# Designing a minibinder for a Clostridiaceae helix-turn-helix protein

The target is a helix-turn-helix protein from Clostridiaceae, or possibly one domain of it.

Target sequence: MRVTPIRLKRINAGINCDEAISMLGISKSMLYKIEIGNRSPSKNVIAKMSELYKCPVDDIFKAIKITRKLDKGVDKV

Starting binder: MSMNEQVLEKLKSLSEEDSSPEEIREKAMELKSLIASLVVESGGSIEDLFETVLEIMIDPDIDKLQDENPQAAKIWNALLDLTEQ

Predicted complex (target, then binder):
């Protein structure tokens, strides 16, 4: 399985997929789309990721931006 | 007809009616079987089926169907459950 910066943040925090979807309040498909870089999470989800992954909000945001750059076709590179 | 087009048509068909949780799982199994067959027909490896499911999931038309049809989204989420390791 390909590891993106935002997926790595979750893995490094020891948070499995089922725990993440429950705690973040998003669907499994949405979590994978975010982690592939196909979708951007909302500000609310970013804040929850910061809390859950024990990582500053700015670091979450940077990881998402890099992940989105890896996915061709994003609106903001 | 491409793999993604065949998967899209199947997902549309499966999501025409509201389904119970058990029916959603059965429909996800049908979709898994279709994708596995298409992978084999194209010379691909079913060892990477989950990766293929993720690649298909982000197809613009399939992504759009999941947004527009909650039943399609439920079926796809069940498909992810069946194929992840």
């Amino acid at each position: 399985m390909r590891v993106t910066p935002i997926r790595l943040k979750r893995i490094n925090a020891g948070i499995n997929c089922d725990e993440a979807i429950s705690m973040l309040g998003i669907s499994k498909s949405m979590l994978y789309k975010i982690e592939i870089g196909n979708r951007s999470p909302s500000k609310n989800v970013i804040a929850k990721m910061s809390e859950l992954y024990k990582c500053p909000v700015d670091d979450i945001f940077k990881a998402i931006k890099i992940t989105r750059k890896l996915d061709k076709g994003v609106d903001k590179v | 007809m491409s793999m993604n087009e065949q998967v899209l048509e199947k997902l549309k068909s499966l999501s025409e009616e509201d389904s119970s949780p058990e029916e959603i799982r059965e429909k996800a199994m049908e979709l898994k079987s279709l994708i596995a067959s298409l992978v084999v027909e194209s010379g691909g490896s079913i060892e990477d089926l989950f990766e293929t499911v993720l690649e298909i999931m982000i197809d613009p038309d399939i992504d759009k169907l999941q947004d527009e049809n909650p039943q399609a989204a439920k079926i796809w989420n069940a498909l992810l459950d069946l194929t992840e390791q």

All structures and effects described here are computed predictions, not measurements.

## Step 1: D67->G

In binder helix 4, D67 forms a salt bridge with target R39. The predicted effect of D67->G on binding is strongly unfavorable. The binder can no longer be placed reliably on the target. Glycine removes the charge and tends to loosen helices, so either could be responsible. We keep the starting design.

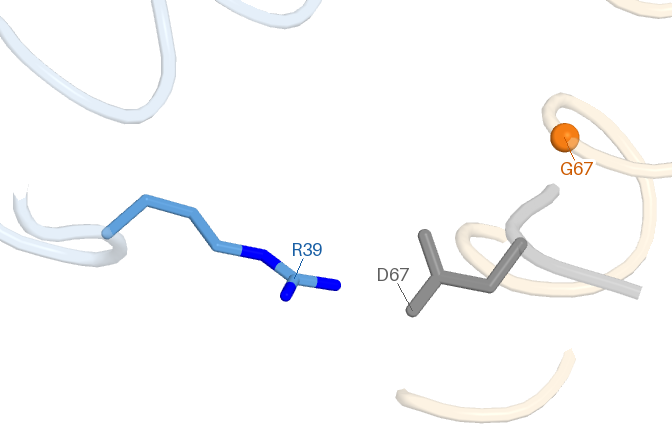
Binder D67->G near target R39, with the old side chain in gray, the new residue in orange and the target in blue. Only one of the repeated predictions is pictured each time, with dashes for its possible hydrogen bonds; the text counts only contacts that most of the models share.

## Step 2: I58->V and E84->V

Binder I58, in helix 3, rests against target I36 and N38. Binder E84, in helix 5, pairs with target K28 and hydrogen-bonds to target Y32, though it lies near the target's negative D18. The model suggests that the two valines leave affinity far lower than before. No dependable complex emerges, and both are dropped. Reduced packing or lost polar bonds could be the cause.

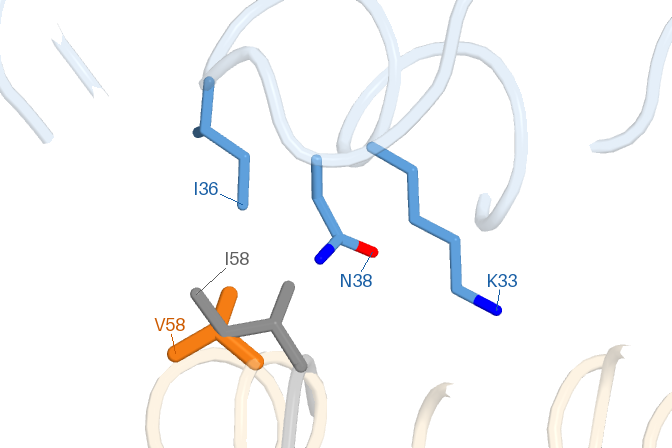
Binder I58->V with target K33, I36 and N38.

## Step 3: D63->G

From binder helix 4, D63 makes salt bridges to target K33 and R39. The D63->G variant's predicted affinity probably sinks far below that of the best design so far. Its position on the target is uncertain. As in step 1, glycine may cost both charge pairing and helix stability, and D63 stays.

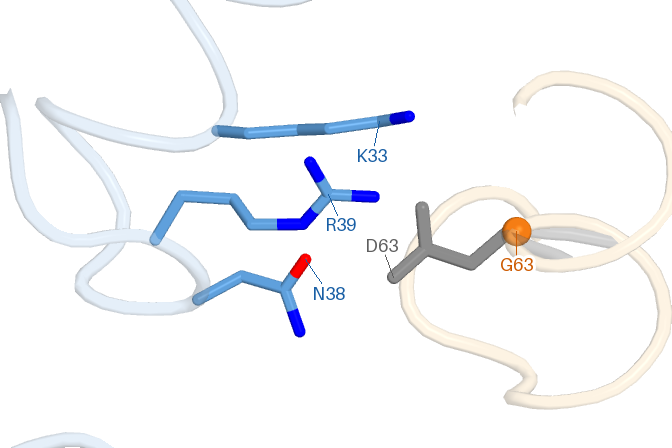
Binder D63->G, laid onto the earlier design's pose, with target K33, N38 and R39.

## Step 4: L54->K and I58->M

In binder helix 3, L54 lies against target M1, Y32 and I36, while I58 meets target I36 and N38. My guess from the prediction is that L54->K with I58->M greatly weakens binding. No clear binding mode remains, and we keep neither. A charge in a largely nonpolar patch is a plausible cause, but the methionine may also contribute.

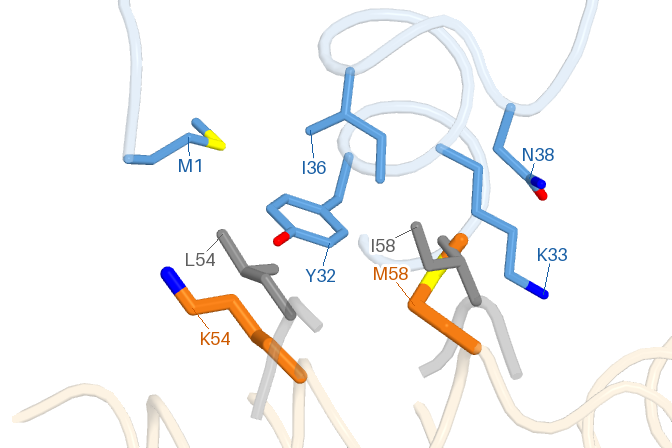
Binder L54->K and I58->M with target M1, Y32, I36 and N38.

## Step 5: Q66->E

Binder Q66, in helix 4, hydrogen-bonds to target K33. The computed effect of Q66->E on binding is favorable, making this the best design so far.

E66 forms a salt bridge with target K33 and a hydrogen bond to target S29. Elsewhere, binder N77 trades a bond to the target's S29 side chain for one to its K28 backbone, and binder M57 loses contact with target Y32. The gain likely comes from keeping glutamine's reach while adding a charge that complements lysine.

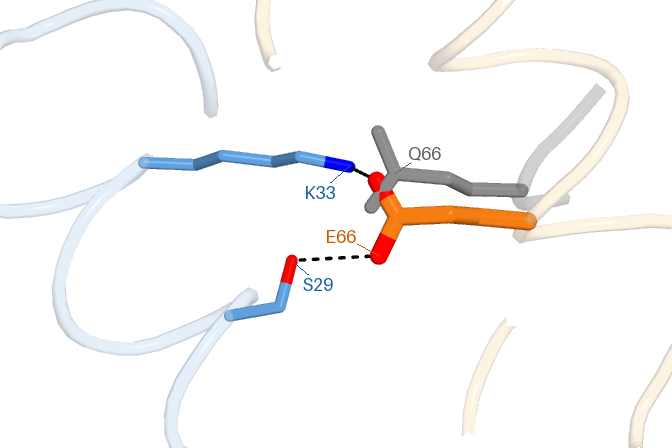
Binder Q66->E with target S29 and K33.

## Step 6: A73->T

A73, in binder helix 5, has no consistent contact with the target. The model suggests that A73->T leaves affinity much lower than before, so it is set aside.

The threonine only grazes target S27 and S29. Meanwhile, target K28 loses its backbone hydrogen bond to binder N77 and its packing with binder E84. The branched side chain may shift how helix 5 sits.

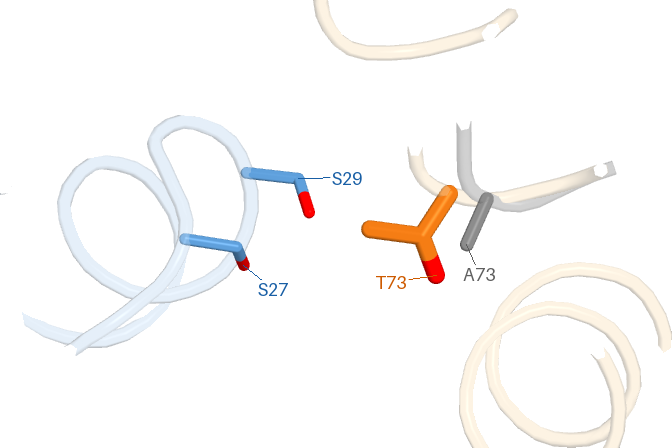
Binder A73->T with target S27 and S29.

## Step 7: E84->Y

Binder E84 reaches from helix 5 to form a salt bridge with target K28 and a hydrogen bond with target Y32. The E84->Y variant's modelled affinity probably falls far below that of the best design so far. No reliable pose results, and E84 stays. Both replacements tried here remove the carboxylate, suggesting that its bonds outweigh any repulsion from target D18.

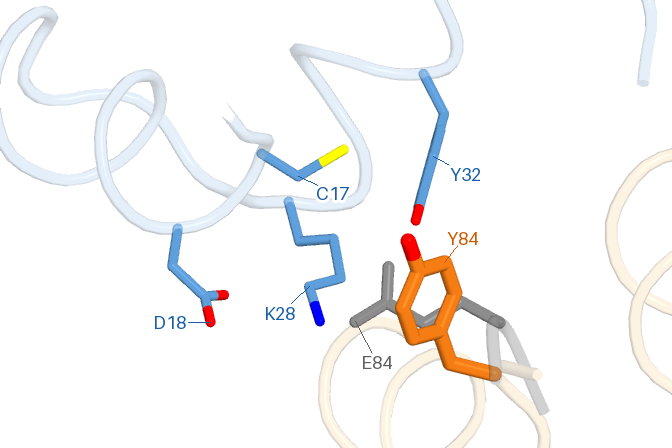
Binder E84->Y with target D18, K28 and Y32.

## Step 8: D59->E and N77->D

Binder D59 lies in a loop, without lasting target contacts. Binder N77, in helix 5, hydrogen-bonds to the backbone of target K28 and S29. I expect from the model that D59->E with N77->D weakens binding, so the pair is not kept.

E59 also finds no steady partner. D77 touches target K28 but keeps only the backbone bond to target S29. The missing bond may matter, although this step cannot separate the two mutations.

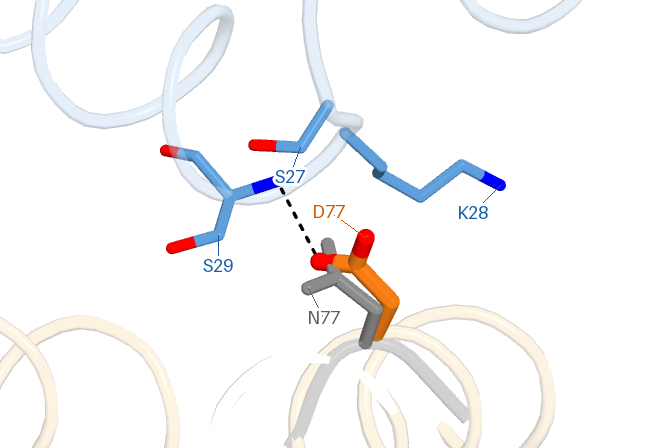
Binder N77->D with target S27, K28 and S29.

## Step 9: M57->N and I58->Y

In binder helix 3, M57 now rests on target S29 and K33, and I58 on target N38. The predicted effect of M57->N with I58->Y is highly unfavorable. The complex becomes poorly defined, and both are discarded. Asparagine may be too short and polar to replace methionine, or tyrosine too bulky to replace isoleucine.

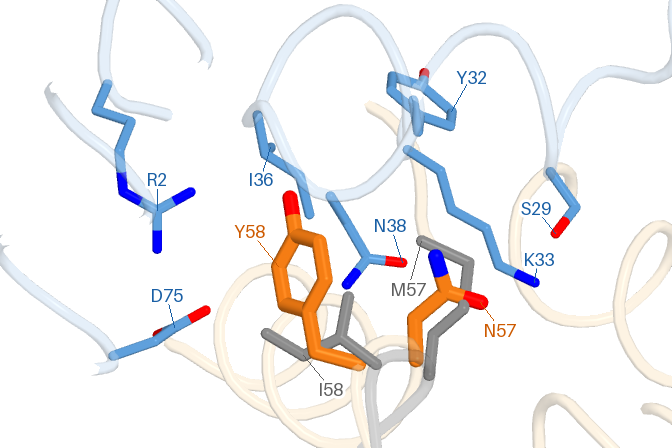
Binder M57->N and I58->Y, laid onto the earlier design's pose, with target S29, Y32, K33, I36 and N38.

## Step 10: E51->M

Binder E51, in helix 3, lies against target M1 and hydrogen-bonds to its backbone. The model suggests that E51->M leaves affinity far lower. It finds no convincing placement, so E51 stays. Methionine can pack but cannot replace a carboxylate as a hydrogen-bond acceptor, which may explain the loss.

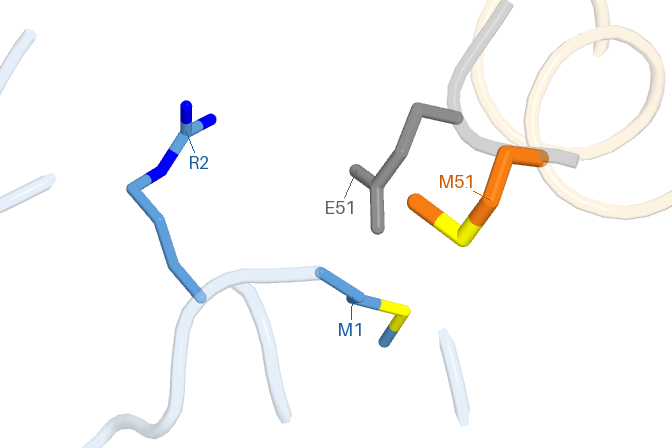
Binder E51->M with target M1 and R2.

## Step 11: E66->I and L80->Q

Binder E66 bonds to target S29 and K33, while binder L80, in helix 5, nestles among target K28, S29 and Y32. With E66->I and L80->Q, computed affinity probably drops far below that of the best design so far. The pose is unresolved, and neither is kept. One mutation removes a charge pair and the other makes a packing residue polar, so either could be costly.

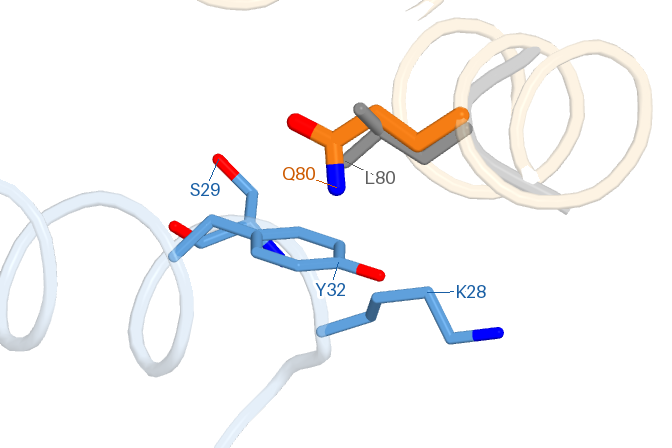
Binder L80->Q, laid onto the earlier design's pose, with target K28, S29 and Y32.

## Step 12: F50->V and E51->V

In binder helix 3, F50 leans on target Y32 and E51 bonds to the backbone of target M1. My reading of the prediction is that F50->V with E51->V sharply weakens binding. No trustworthy arrangement appears, and both are dropped. Valine is short, lacks polar groups and suits helices poorly, which could matter at either position.

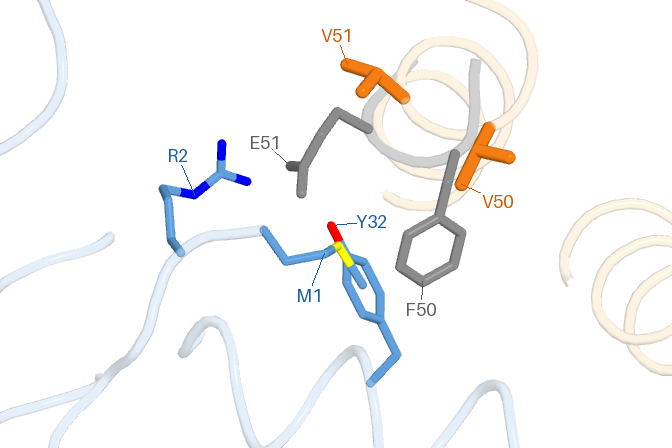
Binder F50->V and E51->V with target M1, R2 and Y32.

## Step 13: E51->Y and L54->Y

Binder E51 holds the backbone of target M1, and binder L54, one turn along, touches target M1 and Y32. The modelled effect of the two tyrosines on binding is very unfavorable. The binder has no well-defined position, and we keep neither. Every replacement tried at position 51 loses the carboxylate, though crowding by the rings may also contribute here.

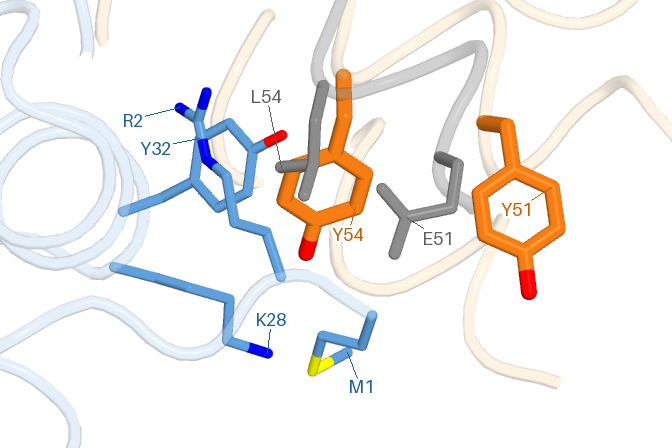
Binder E51->Y and L54->Y with target M1, R2, K28 and Y32.

## Step 14: A73->T and N77->D

In binder helix 5, A73 has no steady target partner, and N77 bonds to the backbone of target K28 and S29. The model suggests that A73->T with N77->D leaves affinity higher than before. Both join E66 in the best design so far.

T73 just brushes target S27 and S29. D77 keeps both backbone bonds, rests against target K28 and adds a bond to the target's S29 side chain. Yet T73 alone scored much worse, and D77 with E59 scored worse. The two seem to depend on each other. Perhaps threonine shifts the helix in a way that suits aspartate but not asparagine, though the contacts do not establish this.

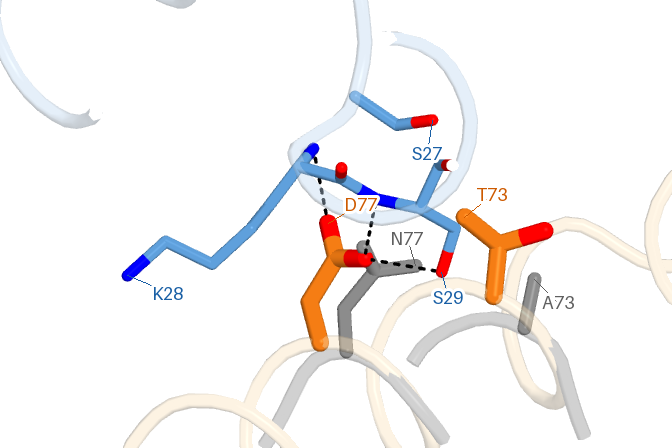
Binder A73->T and N77->D with target S27, K28 and S29.

## Step 15: L80->H

Binder L80 sits against target K28, S29 and Y32. The L80->H variant's predicted affinity probably lies far below that of the best design so far. No credible complex forms in the model, so L80 stays. Histidine, like the glutamine of step 11, is more polar than leucine and differently shaped, which likely suits this spot poorly.

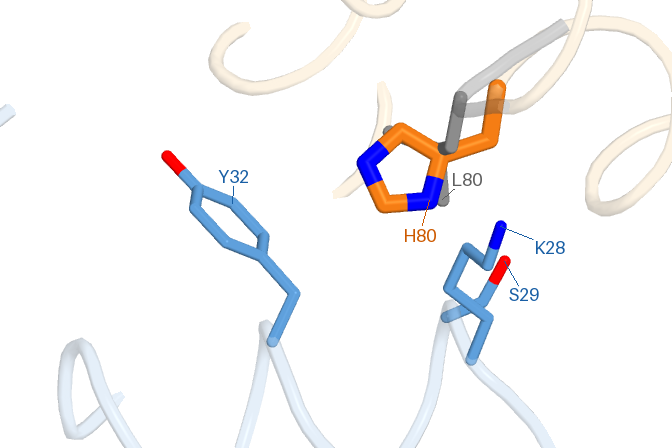
Binder L80->H with target K28, S29 and Y32.

## Step 16: M57->F

Binder M57, in helix 3, now contacts target Y32 and K33. My guess from the model is that M57->F greatly weakens binding. The placement becomes unreliable, and M57 stays. Phenylalanine is also nonpolar, so the site probably needs methionine's slim, flexible reach, which the asparagine of step 9 lacks too.

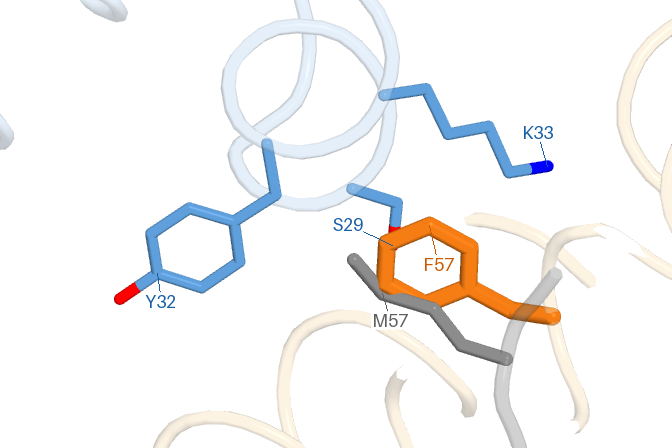
Binder M57->F with target S29, Y32 and K33.

## What this target wants from a binder

The best design overall comes from step 14 and carries Q66->E, A73->T and N77->D. Its interface is confidently modelled, and its predicted binding is far better than that of the starting design.

Final binder: MSMNEQVLEKLKSLSEEDSSPEEIREKAMELKSLIASLVVESGGSIEDLFETVLEIMIDPDIDKLEDENPQATKIWDALLDLTEQ

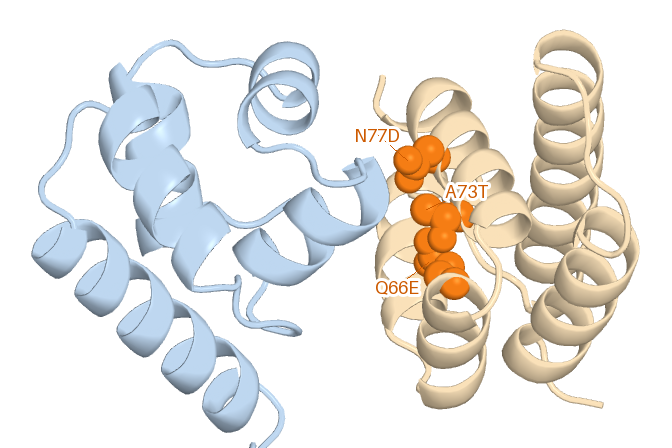
The whole final complex, with the target pale blue, the binder pale orange and side chains that differ from the start as orange spheres.

The predictions favor acidic binder residues facing the target's positive charges. Binder D63, E66 and D67 engage target K33 and R39, while binder D81 and E84 pair with target K28. Carboxylates also suit the target's backbone, with binder E51 at target M1 and binder D77 at target K28 and S29. D77 is favored only alongside binder T73 among the variants tried.

Around target Y32, the predictions favor keeping the binder's nonpolar side chains, notably a flexible methionine at 57 and a leucine at 80. Binder F50, L54 and I58 complete the packing surface, though they are mutated only in pairs, so their individual needs are less certain.

The predictions argue against glycine in place of the helix 4 aspartates, against removing the carboxylates at binder positions 51 and 84, and against bringing polar groups or new rings into the packed patch.